User: The target is ribosome-binding factor A from Actinomycetota: METARTRKVGELIKEEISEIIQKEIKDPRIGFVTITGVDVTPGLRFAHVFISVLGNKKQKESTLKGLQSSSGFLRKELSKRIRLKYFPELKFEFDPSIEAGRRIDKIIRKLHKHEEKRDKKTK

The starting nanobody, numbered sequentially, is: EVQLVESGGGLVQPGGSLRLSCAASDYTGIIDNMGWYRQAPGKGREFVAAINLKGKTLYADSVKGRFTISRDNSKNTVYLQMNSLRAEDTAVYYCAAQRGLLRPFYYWGQGTQVTVSS

Predicted starting complex, target first:
Amino acid sequence: METARTRKVGELIKEEISEIIQKEIKDPRIGFVTITGVDVTPGLRFAHVFISVLGNKKQKESTLKGLQSSSGFLRKELSKRIRLKYFPELKFEFDPSIEAGRRIDKIIRKLHKHEEKRDKKTK
Amino acid sequence: EVQLVESGGGLVQPGGSLRLSCAASDYTGIIDNMGWYRQAPGKGREFVAAINLKGKTLYADSVKGRFTISRDNSKNTVYLQMNSLRAEDTAVYYCAAQRGLLRPFYYWGQGTQVTVSS
């Protein structure tokens, strides 16, 4: 029951935080980010927001710092949209998986593979 | 859905300039991030430049100082001004777009050829 609740809260945060970052955050350090997941701890103490950032190491760290420095504002805006008795603190972390580069390459490979299938199969 | 159409490619001499355009047609919403990738013959796809809705830009080191990305949000259009072109810039250039922050660049154009040759 607590696991289902923390999962639901995490999904709501993931959906809403994307919109708030796009519309409300003015920090110039925030670059090209993808929100890849949100894990909420038991008791709703913390929400771990996993991100993937396009760019070099410096640009990735600049984005993380911008998001973390905005965490209080983001928490406040999220609490207006997701009503909880106690809203978790936000912790931004890099997603350890290889996100932007591999996903883009995968999409491109799919496009080329679709064309190759047409040429190579009986169709 | 987001459909991207590139234009502006062509043949140019080293040191020359080209301006690529990419319009997102058949779409009424906001496109958060737009960018350019390129693929030279026999090589993998490489990042060139990106721009977000707020005008923040990102460039690959190989093009920094020579290429400038810009966008017109009222037309959902992104541009790539390519100056001081070199032979190694020869590639098919692809426009890419990201809607929302929950998926990376998902929408792609058909590509436009840029050839730098003396």

Model: All structures and binding outcomes here are computational predictions, and none has been measured.

User: Does putting serine in place of the binder's Asp32, leucine in place of Ile51 and proline in place of Leu101 sacrifice predicted binding strength?

Model: Yes, predicted strength falls sharply, and no reliable pose emerges. In the starting design, our reference, Asp32 hydrogen-bonds to target Gln22, and Leu101 bonds backbone to backbone with target Ile35. Proline may disrupt that pairing, but its effect isn't isolated.

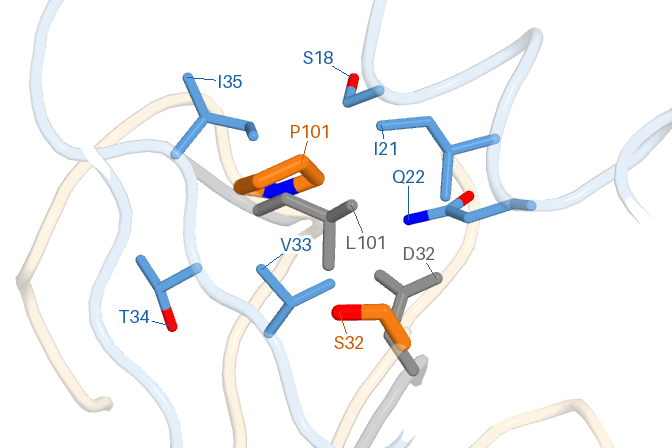
Proline at 101 and serine at 32 near target Ser18, Gln22 and Ile35, with old side chains gray, new ones orange and target residues blue. These views use one predicted model apiece and draw its polar contacts as dashes; the discussion ignores those that don't recur across predictions.

User: Should I expect tyrosine in place of Leu102 to boost binding?

Model: No, expect a decline. Leucine rests against target Lys14 and Ser18. The larger ring may fit poorly there, though its placement is uncertain.

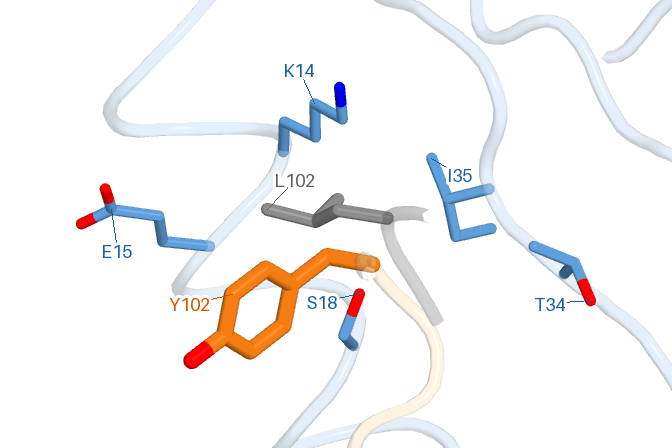
Tyrosine at 102 near target Lys14 and Ser18.

User: True or false: serine in place of Thr28, aspartate in place of Asn33 and glutamate in place of Arg103 would cost some predicted binding.

Model: True, much predicted binding is lost, leaving no dependable pose. Asn33 lies against target Phe32, Arg103 grazes target Thr34, and Thr28 has no lasting contact. These contacts don't identify a culprit.

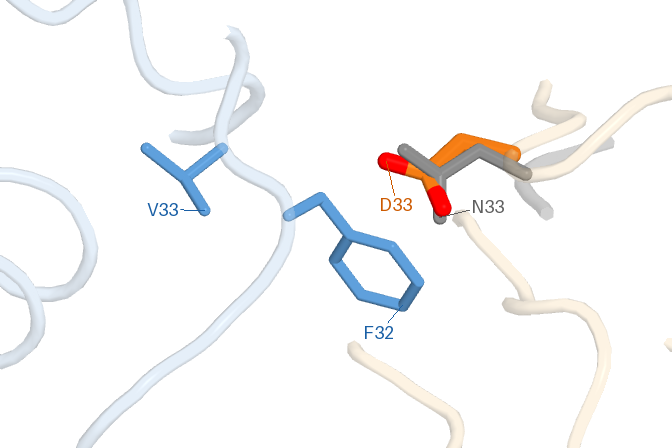
Aspartate at 33 near target Phe32 and Val33.

User: Would a candidate with methionine in place of Leu58 be preferred over the reference?

Model: No, the reference is predicted to bind better. Leu58 nestles among target Phe32, Leu54, Gly55 and Gln59. Methionine's position is unresolved, but its flexible chain may fill this patch less neatly than branched leucine.

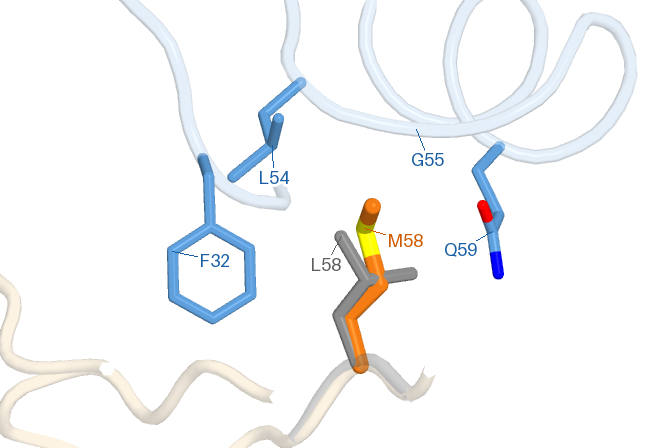
Methionine at 58, overlaid on the reference pose, near target Phe32, Leu54 and Gln59.

User: Is weaker binding predicted with histidine in place of Ile51, methionine in place of Lys56 and serine in place of Gln98?

Model: Yes, much weaker binding is predicted, with no settled pose. Lys56 hydrogen-bonds to the target's Pro28 backbone, and Gln98 to its Thr34. Methionine's side chain cannot donate such a bond and serine may fall short, so either could contribute.

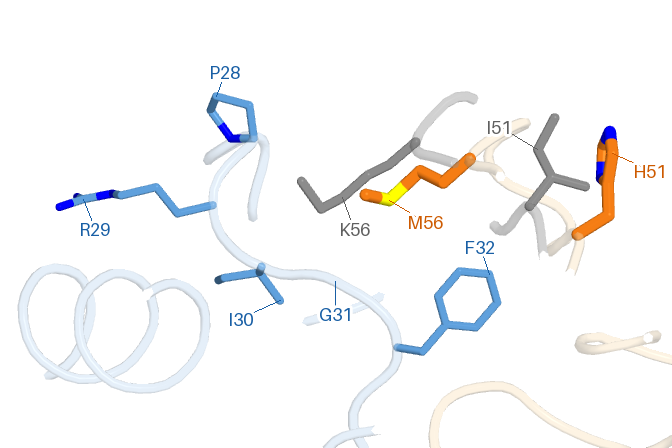
Methionine at 56 and histidine at 51 near target Pro28, Gly31 and Phe32.

User: Would phenylalanine in place of Asn52, isoleucine in place of Lys56 and methionine in place of Leu101 likely compromise the binder's hold?

Model: Yes, the predicted hold suffers badly, and the pose is uncertain. The original residues meet target Phe32, Pro28 and the helix around Ile21, respectively, so three contact sites change together and none can be singled out.

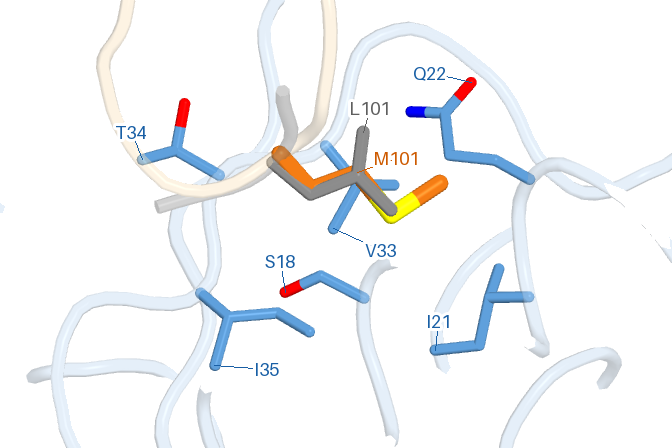
Methionine at 101 near target Ser18, Ile21 and Gln22.

User: Does tryptophan in place of Leu101 sacrifice computed binding strength?

Model: Yes, a great deal of predicted strength is sacrificed. Leucine tucks against target Ser18, Ile21 and Gln22. The candidate finds no convincing pose, perhaps because the double ring is too bulky for that space.

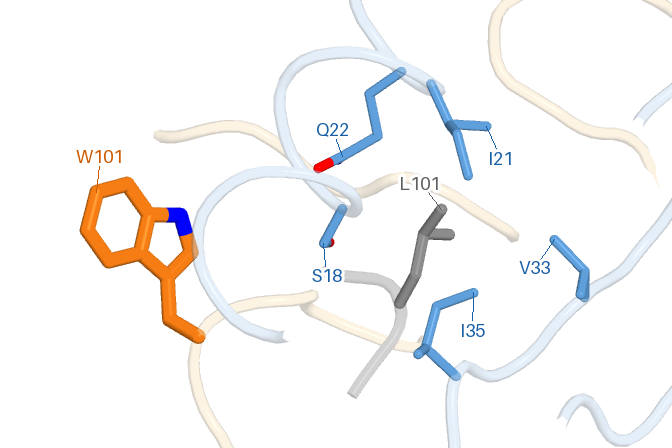
Tryptophan at 101, overlaid on the reference pose, near target Ile21, Gln22 and Ile35.

User: Should I expect isoleucine in place of Thr57 to boost binding?

Model: No, expect essentially no change. Either residue only brushes target Phe32, so the extra hydrophobic surface probably goes unused. The starting design remains the reference.

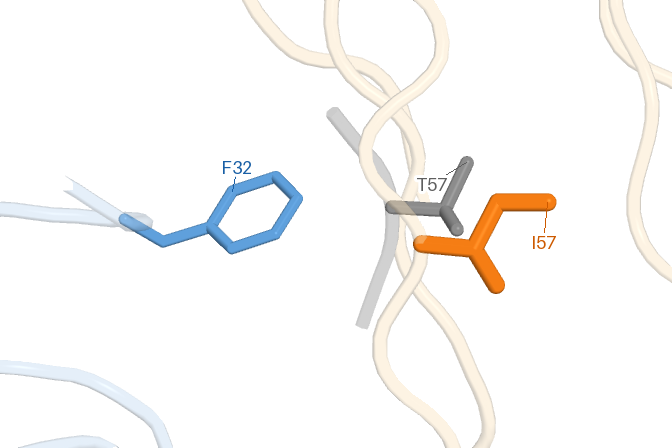
Isoleucine at 57 near target Phe32.

User: True or false: leucine in place of Asp32 would cost some predicted binding.

Model: False; it gains predicted binding and becomes the reference. Leucine gives up aspartate's hydrogen bond to target Gln22 but still leans on that residue. Meanwhile, binder Leu101 gains packing against target Ile35 and loses its backbone bond to target Ser18. Better nonpolar packing may outweigh the lost bonds.

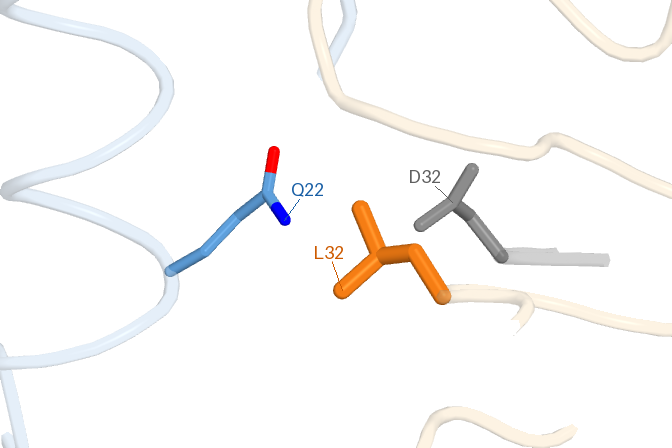
Leucine at 32 near target Gln22.

User: Would a candidate with arginine in place of Gln98 be preferred over this reference?

Model: No, the reference binds far better in the predictions. Its Gln98 hydrogen-bonds to the target's Thr34 and Val33 backbone. The candidate has no trustworthy pose; a longer, charged side chain may be hard to accommodate among its present neighbors.

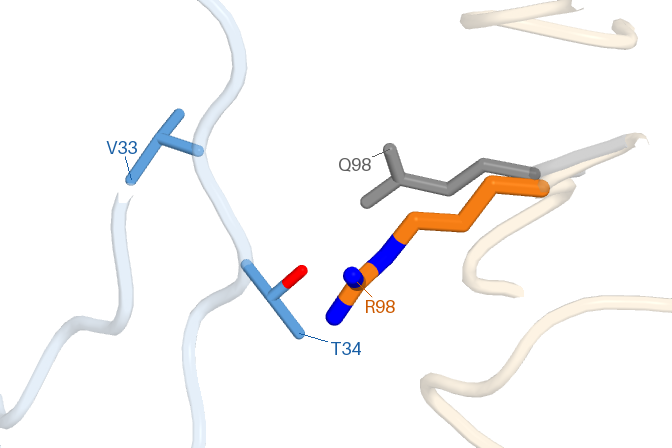
Arginine at 98, overlaid on the reference pose, near target Val33 and Thr34.

User: Is weaker binding expected with aspartate in place of Asn33, arginine in place of Gln98 and isoleucine in place of Leu101?

Model: No; far better binding is predicted, and this becomes the reference. The contacts are unchanged: Asp33 meets target Phe32, Arg98 bonds to target Val33 and Thr34, and Ile101 keeps leucine's packing and backbone bonds. Since arginine alone does badly, context matters. Asp33 might balance its charge, or isoleucine might fit more snugly, but neither effect is isolated.

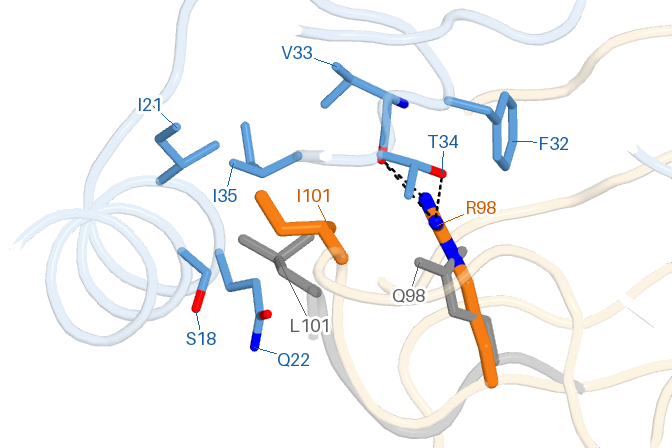
Isoleucine at 101 and arginine at 98 near target Ile21, Val33, Thr34 and Ile35, with the old binder overlaid on the new pose.

User: Would leucine in place of Ala50 likely compromise the hold?

Model: Yes, the modelled hold weakens severely, with no clear pose. Alanine's methyl group sits against target Phe32, probably leaving too little room for leucine.

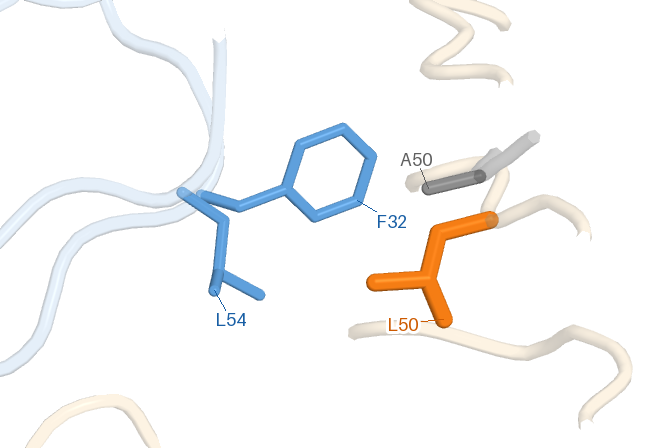
Leucine at 50 near target Phe32 and Leu54.

User: Does asparagine in place of Tyr106 sacrifice modelled binding strength?

Model: No, predicted strength improves greatly, making this the reference. Tyrosine lies against target Glu115, whereas asparagine has no consistent target contact. Losing that contact doesn't itself explain the gain.

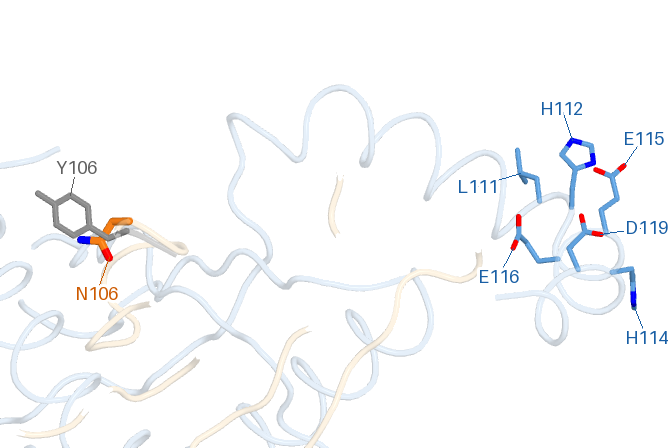
Asparagine at 106, with target Leu111 and Glu115.

User: Should I expect tryptophan in place of Asp33 to boost binding?

Model: No, expect a steep decline. Compact aspartate fits against target Phe32, while tryptophan yields no reliable pose, plausibly through crowding.

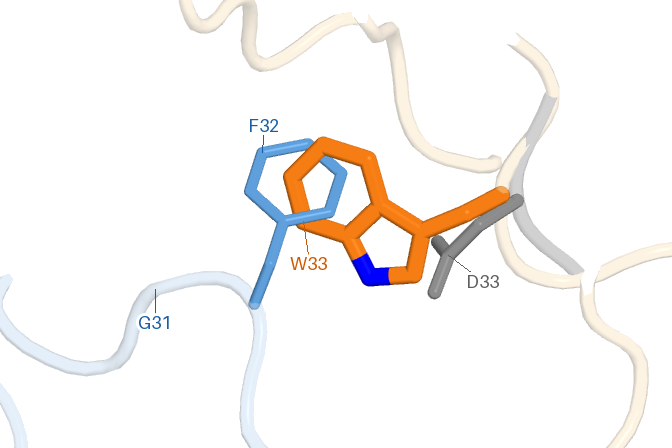
Tryptophan at 33, overlaid on the reference pose, near target Gly31 and Phe32.

User: True or false: phenylalanine in place of Leu32, threonine in place of Leu102 and glycine in place of Arg103 would cost some predicted binding.

Model: True, the predicted loss is large. Phenylalanine adds contact with target Lys23, and binder Lys54 gains a bond to the target's Ile25 backbone. However, threonine reaches only target Lys14, losing Ser18 and Ile35, and binder Ile101 loses its backbone bond to target Gln22. Thinner packing and a loop loosened by glycine could both contribute.

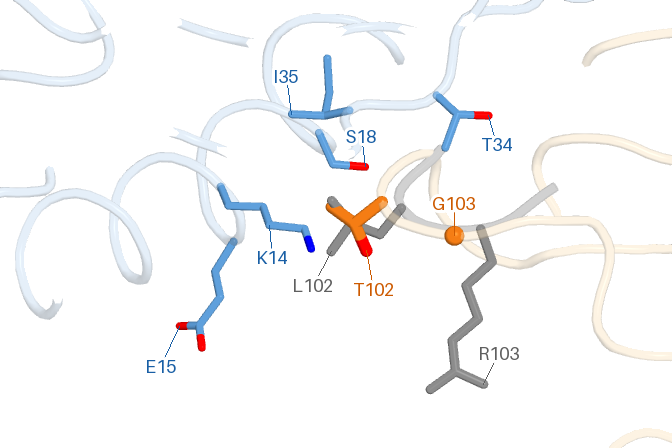
Threonine at 102 and glycine at 103 near target Lys14, Ser18, Thr34 and Ile35.

User: Would a candidate with tyrosine in place of Asp33 be preferred over the reference?

Model: No, the reference is expected to bind far better. Aspartate's contact with target Phe32 gives way to an uncertain pose, again suggesting too little space for a large ring.

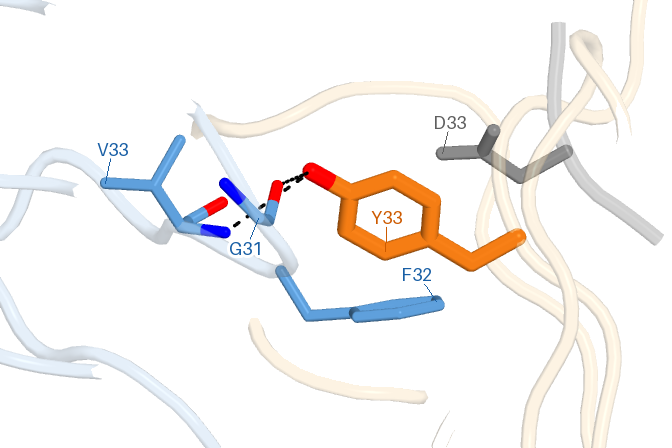
Tyrosine at 33 near target Gly31, Phe32 and Val33.

User: Is weaker binding predicted with glutamine in place of Arg103?

Model: No, comparable binding is expected, and the reference stays. Both residues merely skim target Thr34, so the positive charge seems dispensable.

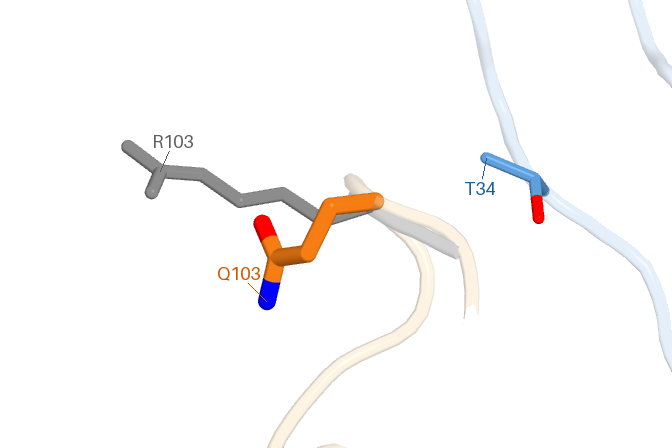
Glutamine at 103 near target Thr34.

User: Would asparagine in place of Gly100 likely compromise the hold?

Model: Unlikely; the predicted hold stays about the same. Neither residue makes much contact with target Gln22, and the mutation isn't kept.

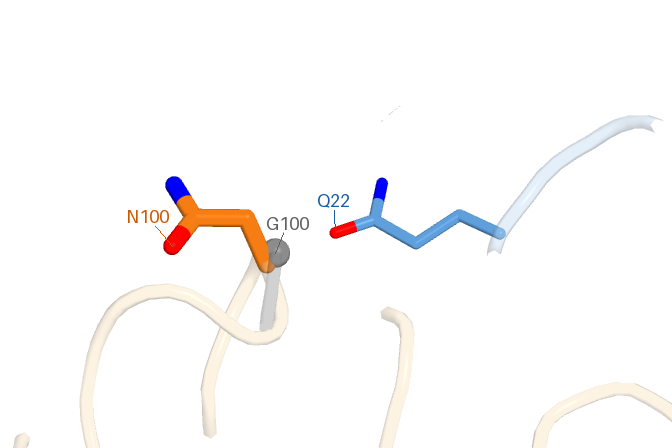
Asparagine at 100 near target Gln22.

User: Which design comes out best overall?

Model: The one carrying Leu32, Asp33, Arg98, Ile101 and Asn106, which has a confidently modelled interface and far better predicted binding than the start: EVQLVESGGGLVQPGGSLRLSCAASDYTGIILDMGWYRQAPGKGREFVAAINLKGKTLYADSVKGRFTISRDNSKNTVYLQMNSLRAEDTAVYYCAARRGILRPFNYWGQGTQVTVSS

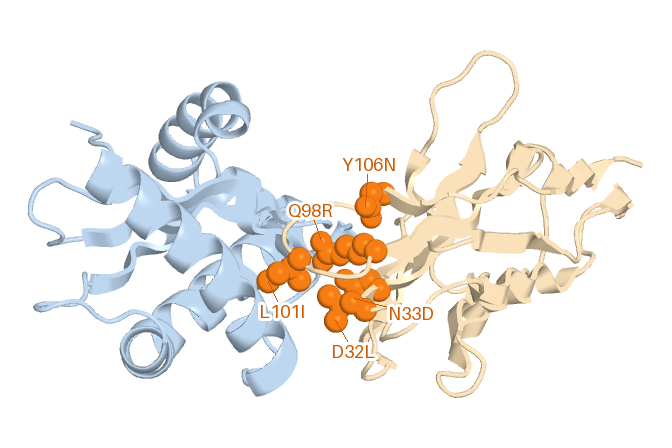
The final complex, with the target pale blue, the binder pale orange and the mutated side chains as orange spheres.

User: What does this target want from a binder?

Model: The predictions favor branched, nonpolar side chains at CDR3 positions 101 and 102, against the target's Ser18 helix and Ile35 strand, with 101 keeping its backbone hydrogen bonds. They also favor leucine at binder position 32, beside target Gln22. Arg98 bonds to target Val33 and Thr34, but is favored only in the company of Asp33 and Ile101.

Around target Phe32, they favor compact residues at binder positions 33 and 50, and leucine at 58. Asparagine beats tyrosine at 106 for unclear reasons, while 57, 100 and 103 tolerate the single mutations tried. The predictions argue chiefly against extra bulk at close contacts: large aromatic rings at 33, 101 or 102, and leucine at 50.